A binder for this site faces a mixed surface: its helices present greasy side chains, which favour burial, alongside polar groups, which need hydrogen-bond partners once water is displaced. The target is a bacteriocin immunity protein from Lewinellaceae, and the binder is an antibody Fv. Every structure and binding outcome here is predicted, and none is measured.

Target sequence: MSINEILQAQFLEVVENQLRMDDPAETRLTLERLEQAGYSRQDSKKMISACVAVAIADTLSSNEPFDEARYIKNLNRLPDLPE

Starting design: VH: QVQLPESGPRLVKPSETLSLTCSVSGESIFSSGHLWTWIRQHPGKGLEWIGNIYGRGLTDYSPSLKTRLTISIDTSKNQFYLRLNSATAADTAVYYCARSTFEFSFKTFRMIVKEVWGQGTTVTVSS VL: DIVMTQSPLSLPVTPGEPASISCRSSQSLEFFAGFNLLDWYLQKPGQSPQLLIYLASYRESGVPDRFSGSGSGTYFTLKISRVEAEDVGVYYCMQTLDDPYTFGQGTKVEIK

Structure prediction before any mutation:
Amino acid sequence: MSINEILQAQFLEVVENQLRMDDPAETRLTLERLEQAGYSRQDSKKMISACVAVAIADTLSSNEPFDEARYIKNLNRLPDLPE
Amino acid sequence: QVQLPESGPRLVKPSETLSLTCSVSGESIFSSGHLWTWIRQHPGKGLEWIGNIYGRGLTDYSPSLKTRLTISIDTSKNQFYLRLNSATAADTAVYYCARSTFEFSFKTFRMIVKEVWGQGTTVTVSS
Amino acid sequence: DIVMTQSPLSLPVTPGEPASISCRSSQSLEFFAGFNLLDWYLQKPGQSPQLLIYLASYRESGVPDRFSGSGSGTYFTLKISRVEAEDVGVYYCMQTLDDPYTFGQGTKVEIK
């Protein structure tokens, strides 16, 4: 397993944890919306994990806390790519 | 503290198998989130990645070594191994083992990487 | 293979002064959503390498804040804001984007 595959698995695990805790609830609502639009559960979780990756990357160079509002905005844009 | 002493024969004859052991102390090798790596350093040169094993045995090998290379784990002995068949003088190096962990902090929303290296063991491949 | 090129290869320093090491890759190290799979290591004399910086800019636990990493894509920099005598050794960048994972040639930092 390559380093990039390990990182992708970590991002998916974040999505799974959010679903388990229902926190934020918008992760579950987004998953439901994408499945209703015809995406598989696996593909929907993968798209959500891209939003997780962006949120993590945003913390790279700052002491700023997690920007949940931006994360939720990106979830709502799916299947369009996060910004 | 986690320590990773490497061991094995210091002299290997050409065409024979280079075999090394990394003994893991201070934690269980069975931990599923750990990456176990072999790296070597040729005399007077920089570092070369050999390969790694992740979790329960998912290997990734340097393409140039792949046909000669086996990395494996023995959970009962808390060790992992390097086997490099058909050794040549080009395999003369200091060999290091290393362990990496990849964790995620939900509190800070950050990736946390920690890494520990062994002290290295010198292997000479010569007649 | 991704080729990693460091500059300078030799860096004599005076304690208390800043130091800067660059690393260039033959292709972008950007992975998914702006992550850069570039690590920095220090190998002190007679020791095994130790991780300093991961994902281009994160310091590993216990690494002093005088060390900082920056850059993206194909160009990366390690800076030491105020060099100390214990900082001597060979610094390596390493990419982990694609197999085989590859290191730069090393930059030897020494007191002049």

Binder residues are marked HC (heavy chain) or LC (light chain), and unmarked residues are the target's. Numbering is sequential along each chain. Each round mutates the incumbent, the best design so far, and is judged against it.

## Round 1

Problem: After HC Tyr54 to Trp and HC Phe104 to Tyr, does the antibody bind more or less avidly?

Solution: Less avidly, the prediction suggests. In CDR-H2, HC Trp54 reaches only what tyrosine already reached, Met1 and Ile6. In CDR-H3, HC Tyr104 keeps Val14 but loses Ile56, perhaps because a hydroxyl sits poorly against that greasy surface.

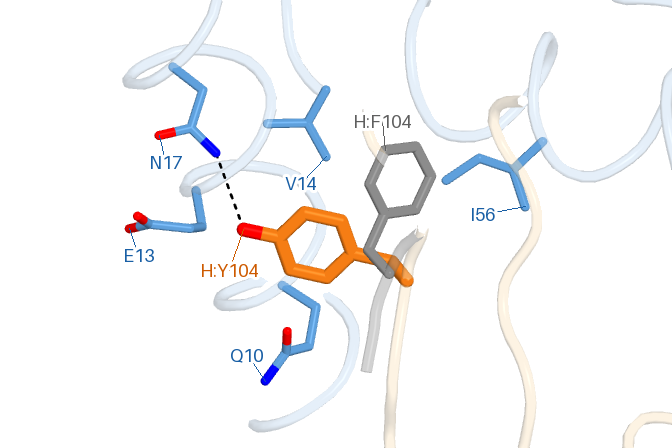
HC Phe104 to Tyr near Val14 and Ile56, with the old side chain gray, the new one orange and target residues blue. These views use one predicted model apiece and draw its polar contacts as dashes; the text goes by what most predictions agree on, which may be fewer bonds.

## Round 2

Problem: Does combining HC Phe104 to Tyr with HC Arg110 to His sacrifice binding strength?

Solution: Yes, predicted strength is sacrificed. HC Tyr104 again misses Ile56, resting on Gln10 and Val14. Further along CDR-H3, the shorter HC His110 still touches Thr59 but gives up arginine's hydrogen bonds to the backbone of Thr59 and Ser62.

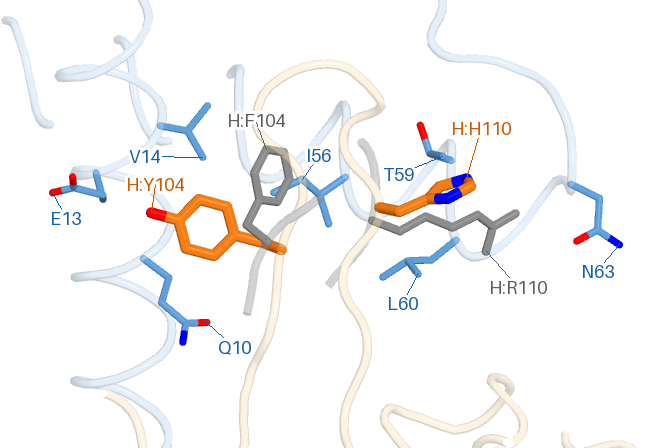
HC Phe104 to Tyr and HC Arg110 to His, with Gln10, Val14, Ile56 and Thr59.

## Round 3

Problem: With LC Gly34 to Tyr and LC Leu37 to Arg, both in CDR-L1, is binding tightened or loosened?

Solution: Loosened, by the look of the model. LC Tyr34 meets Val54 and hydrogen-bonds to the Pro82 backbone, where glycine had no lasting contact. LC Arg37 hydrogen-bonds to Asn4, which leucine only grazed. These gains leave the drop unexplained.

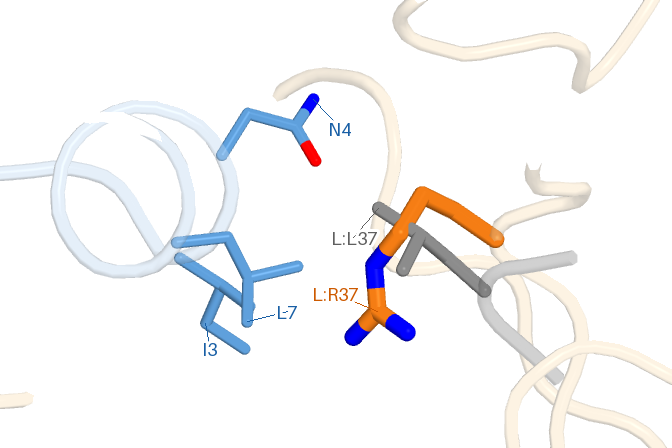
LC Leu37 to Arg beside Ile3, Asn4 and Leu7.

## Round 4

Problem: Is it true that LC Phe32 to Pro and LC Tyr101 to Phe would leave binding unaffected?

Solution: No, predicted binding drops. In CDR-L1, LC Pro32 abandons the ring's contacts with Phe11, Ala50 and Ala53, probably for lack of reach or through its constrained backbone. In CDR-L3, LC Phe101 still lies against Ile3 but has no hydroxyl to bond with its backbone.

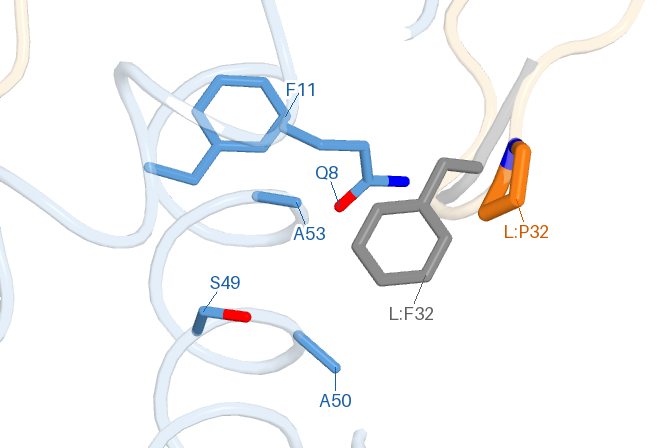
LC Phe32 to Pro near Phe11, Ala50 and Ala53.

## Round 5

Problem: Would a variant with HC Phe106 to Leu and LC Thr96 to Val lose grip on the target?

Solution: Yes, its modelled grip loosens. HC Leu106 in CDR-H3 keeps Val14 and Asn17, and LC Val96 in CDR-L3 keeps Ile3. With the partners unchanged, the contacts offer no clear cause.

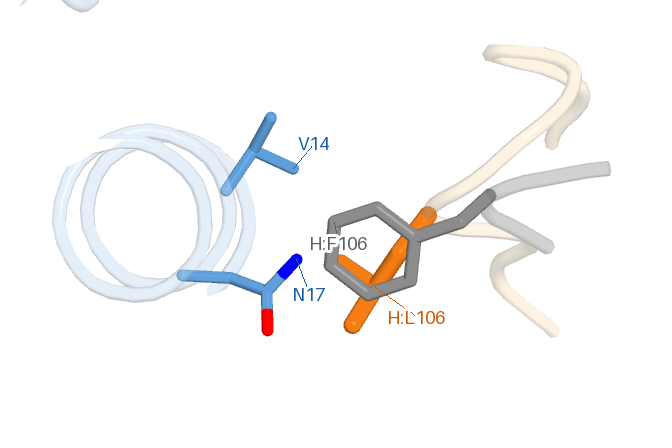
HC Phe106 to Leu beside Val14 and Asn17.

## Round 6

Problem: How do LC Gly34 to Arg and LC Tyr58 to Gln affect the bound state?

Solution: The computed bound state is stabilised, and this design becomes the incumbent. LC Arg34 lies across Val54 and Ala57 and forms a salt bridge with Asp58, which may outweigh repulsion from nearby Arg70. The neutral tyrosine tried here could offer no such charge pairing. In CDR-L2, LC Gln58 stays against Leu60 and trades a hydrogen bond to Thr59 for one to the Leu60 backbone. Either mutation could drive the gain.

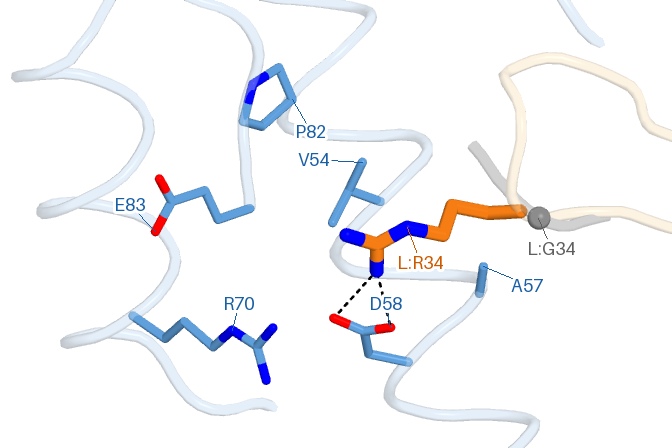
LC Gly34 to Arg among Val54, Ala57, Asp58 and Arg70.

## Round 7

Problem: After HC Phe104 to Ile and LC Phe35 to Tyr, does the antibody bind more or less avidly?

Solution: Apparently neither; predicted binding barely moves, so the incumbent stays. HC Ile104 retains the ring's current partners, Gln10, Phe11 and Ile56, and adds Val14. In CDR-L1, LC Tyr35 keeps Phe11, Ala53, Ile56 and Ala57, adds Leu60, and hydrogen-bonds to the backbone of both alanines. Losses elsewhere, including LC Phe32 against Gln8, may offset this.

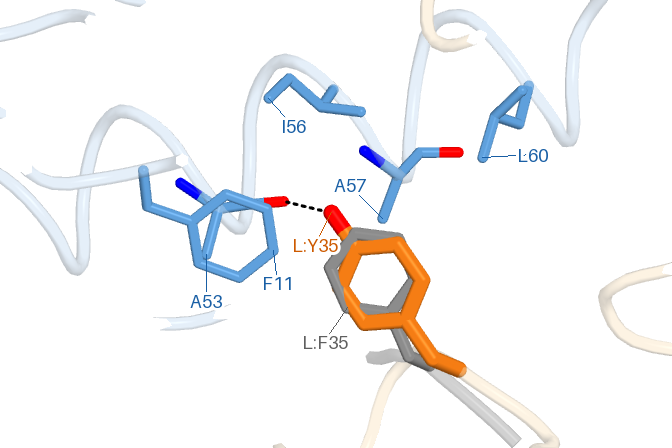
LC Phe35 to Tyr with Phe11, Ala53, Ile56 and Ala57.

## Round 8

Problem: Does pairing HC Phe106 to Leu with LC Phe35 to Pro sacrifice binding strength?

Solution: Yes, computed strength falls. HC Leu106 only brushes Asn17, whereas phenylalanine covered Glu13, Val14 and Asn17. LC Pro35 keeps Ala53 and Ala57 but loses Phe11 and Ile56. Both positions seem to benefit from a ring's reach.

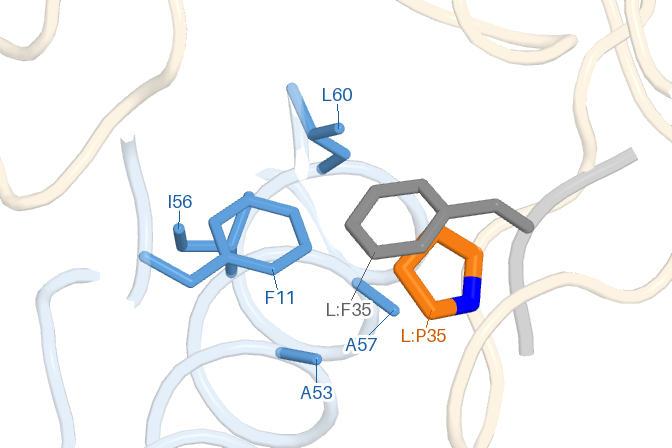
LC Phe35 to Pro near Phe11, Ala53, Ile56 and Ala57.

## Round 9

Problem: With HC Tyr54 to Arg and HC Arg110 to Leu, is binding tightened or loosened?

Solution: Loosened, according to the prediction. HC Arg54 keeps Met1 and Ile6, but brings a charge to nonpolar side chains, which may be costly. HC Leu110 skims Thr59 and Leu60, without the Thr59 packing and Asn63 hydrogen bond that arginine supplies in the incumbent.

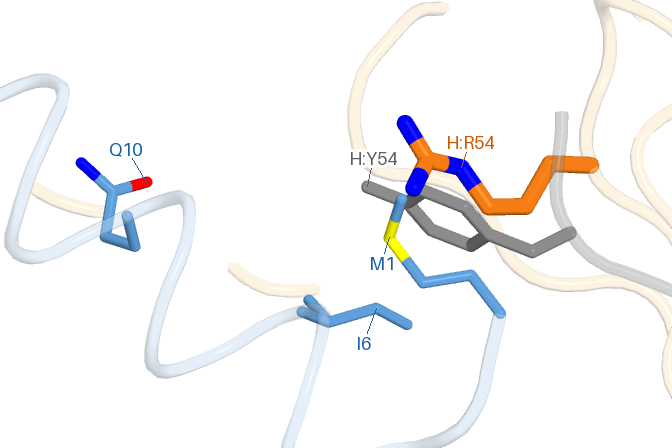
HC Tyr54 to Arg near Met1, Ile6 and Gln10.

## Round 10

Problem: Is it true that LC Phe31 to Ser and LC Tyr101 to Phe would leave binding unaffected?

Solution: No, binding is expected to drop. The CDR-L1 ring spans Asn4, Leu7 and Gln8 on the target's first helix, while little LC Ser31 scarcely reaches Asn4, probably leaving that surface uncovered. LC Phe101 again forfeits the hydrogen bond to the Ile3 backbone.

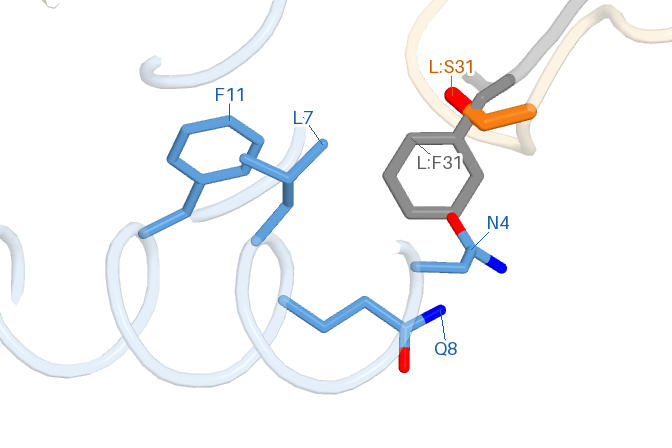
LC Phe31 to Ser beside Asn4, Leu7 and Gln8.

## Round 11

Problem: Would a variant with HC Phe109 to Met and LC Phe32 to Met lose grip on the target?

Solution: No, its predicted grip tightens, making it the incumbent. In CDR-H3, HC Met109 keeps Val14, Val52, Ala55, Ile56 and Phe66 and also reaches Tyr71. LC Met32 holds Phe11 and Ala53, exchanging Gln8 for Ala50. Flexible, nonpolar methionine may fit these surfaces better than a rigid ring, though the two effects cannot be separated.

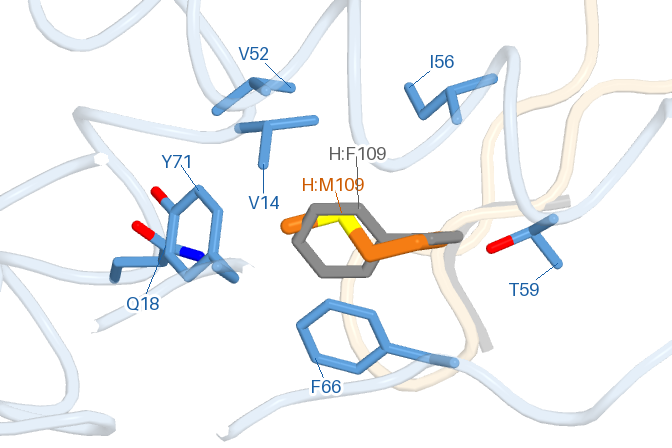
HC Phe109 to Met among Val14, Val52, Ile56, Phe66 and Tyr71.

## Round 12

Problem: How do HC Tyr54 to Gln and LC Tyr101 to Phe affect the bound state?

Solution: The modelled bound state is destabilised. HC Gln54 keeps Met1 but loses Ile6, and a backbone hydrogen bond between HC Thr59 and Met1 disappears. LC Phe101 touches Ser2 and Ile3 without tyrosine's hydrogen bond. The hold on the target's N-terminus seems to suffer, despite new hydrogen bonds from CDR-H3 elsewhere.

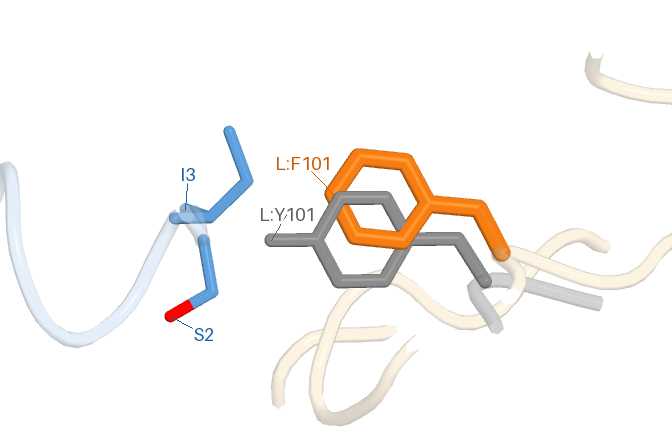
LC Tyr101 to Phe beside Ser2 and Ile3.

## Round 13

Problem: After HC Thr108 to Ile, LC Phe31 to Val and LC Leu37 to Ile, does the antibody bind more or less avidly?

Solution: Less avidly, in the model. HC Ile108 in CDR-H3, like threonine, only grazes Thr59 and Phe66. LC Ile37 shifts from Leu7 to Ile3. LC Val31 keeps Asn4 but loses Leu7 and Gln8, suggesting that a greasy side chain here also needs size.

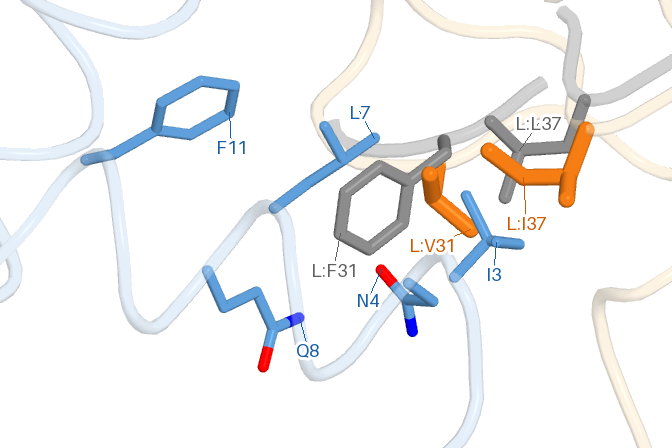
LC Phe31 to Val and LC Leu37 to Ile, with Ile3, Asn4, Leu7 and Gln8.

## Round 14

Problem: Does combining LC Phe31 to Trp with LC Phe35 to Tyr sacrifice binding strength?

Solution: No, predicted strength improves, and both mutations join the incumbent. The broader LC Trp31 covers Asn4, Leu7 and Gln8 and extends to Phe11. LC Tyr35 gives up Ile56 but keeps its other partners and hydrogen-bonds to the Ala53 and Ala57 backbone. The same tyrosine brought no net gain in round 7, so tryptophan may matter more, although neither is tested alone.

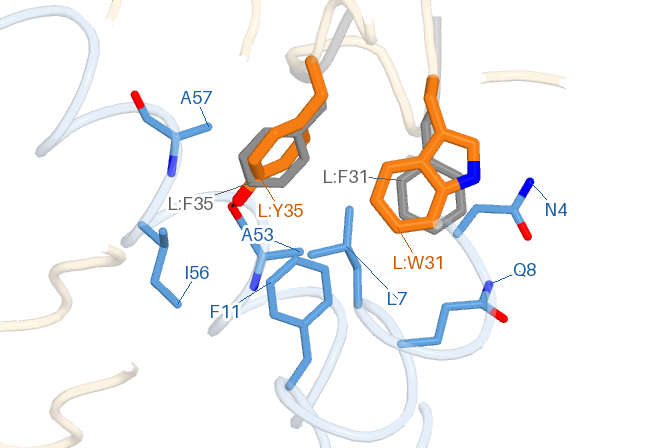
LC Phe31 to Trp and LC Phe35 to Tyr, with Leu7, Phe11, Ala53 and Ala57.

## Round 15

Problem: With HC Phe104 to Thr, HC Arg110 to Thr and HC Met111 to Leu, is binding tightened or loosened?

Solution: Tightened, by the look of the prediction, and all three carry forward. HC Thr104 keeps Gln10 and Val14 but releases Phe11 and Ile56. HC Thr110 and HC Leu111 only brush Thr59 and Leu7 respectively, where their predecessors packed. HC Phe106 gains Asp23, but the contacts largely fail to explain the improvement. Smaller side chains might let CDR-H3 settle more comfortably.

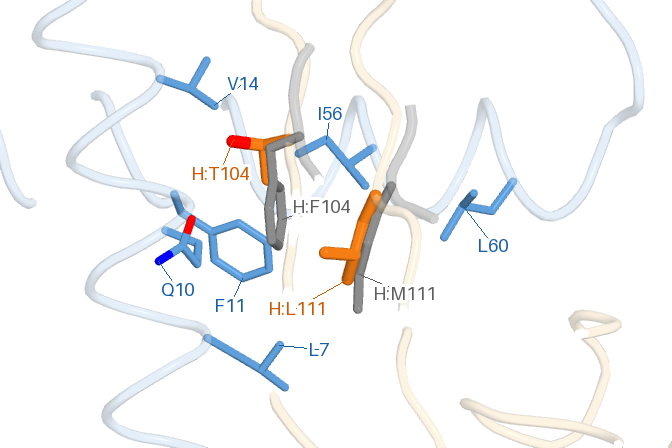
HC Phe104 to Thr and HC Met111 to Leu, with Leu7, Gln10, Val14 and Ile56.

## Round 16

Problem: Is it true that HC Tyr54 to Asp and HC Leu111 to Asn would leave binding unaffected?

Solution: No, computed binding drops. HC Asp54 loses Ile6 and hardly touches Met1. HC Asn111 swaps light contact with Leu7, Ile56 and Leu60 for a hydrogen bond to Gln10, while HC Phe106 loses Gln18 and Asp23. The new bond presumably cannot repay placing polar groups in greasy surroundings.

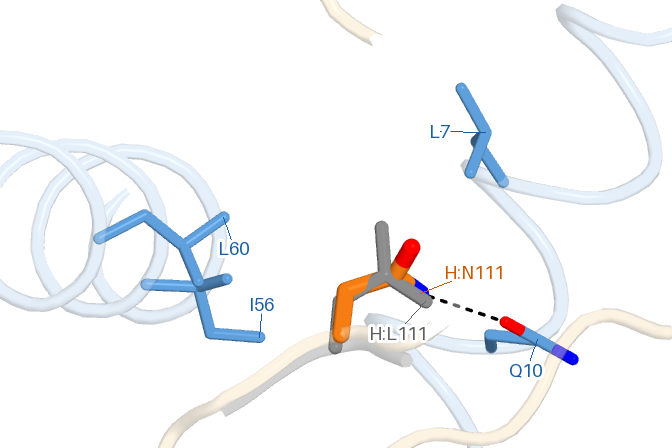
HC Leu111 to Asn among Leu7, Gln10, Ile56 and Leu60.

## Round 17

Problem: Would a variant with HC Asp60 to Ser and LC Tyr101 to Ile lose grip on the target?

Solution: No, its predicted grip stays about the same, and the incumbent stands. In CDR-H2, aspartate skims Met1 and Ser2, and HC Ser60 skims just Met1. LC Ile101 loses the hydrogen bond and most of the packing at Ile3. That bond therefore looks dispensable, which cautions against blaming its loss for rounds 4, 10 and 12.

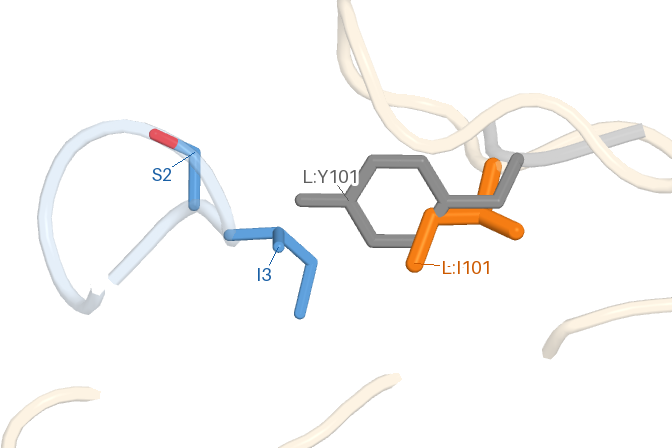
LC Tyr101 to Ile beside Ser2 and Ile3.

## What the predictions favour

The best design comes from round 15 and combines the mutations of rounds 6, 11, 14 and 15. It is predicted to bind far better than the starting design, with a confidently modelled interface.

Final design: VH: QVQLPESGPRLVKPSETLSLTCSVSGESIFSSGHLWTWIRQHPGKGLEWIGNIYGRGLTDYSPSLKTRLTISIDTSKNQFYLRLNSATAADTAVYYCARSTFETSFKTMTLIVKEVWGQGTTVTVSS VL: DIVMTQSPLSLPVTPGEPASISCRSSQSLEWMARYNLLDWYLQKPGQSPQLLIYLASQRESGVPDRFSGSGSGTYFTLKISRVEAEDVGVYYCMQTLDDPYTFGQGTKVEIK

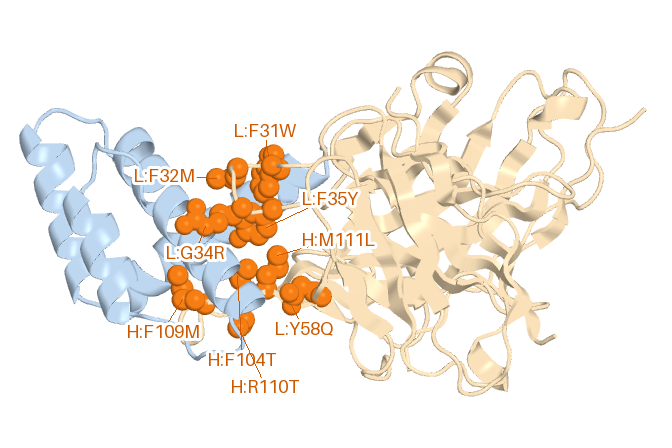
The whole final complex, with the target pale blue, the binder pale orange and side chains that differ from the start as orange spheres.

Because mutations always come in groups, single-position preferences are inferences. On the light chain, the predictions favour a broad aromatic at LC 31 over Leu7 and Phe11, a flexible nonpolar side chain at LC 32 against Ala53, and arginine at LC 34 to pair with Asp58. Tyrosine at LC 35 and glutamine at LC 58 combine packing with hydrogen bonds to the target's backbone.

On the heavy chain, they favour tyrosine at HC 54 over Met1 and Ile6, phenylalanine at HC 106 along Val14 and Asn17, and methionine at HC 109 among Val52, Phe66 and Tyr71. Compact threonines suit HC 104 and HC 110, alongside nonpolar leucine at HC 111.

The changes to avoid are those that accompany weaker predicted binding: shrinking LC 31 or HC 106, proline at LC 32 or LC 35, tyrosine at HC 104, asparagine at HC 111, and every replacement tried at HC 54. Overall, the models favour nonpolar cover that fits these helices closely, with polar groups placed where the target offers a partner.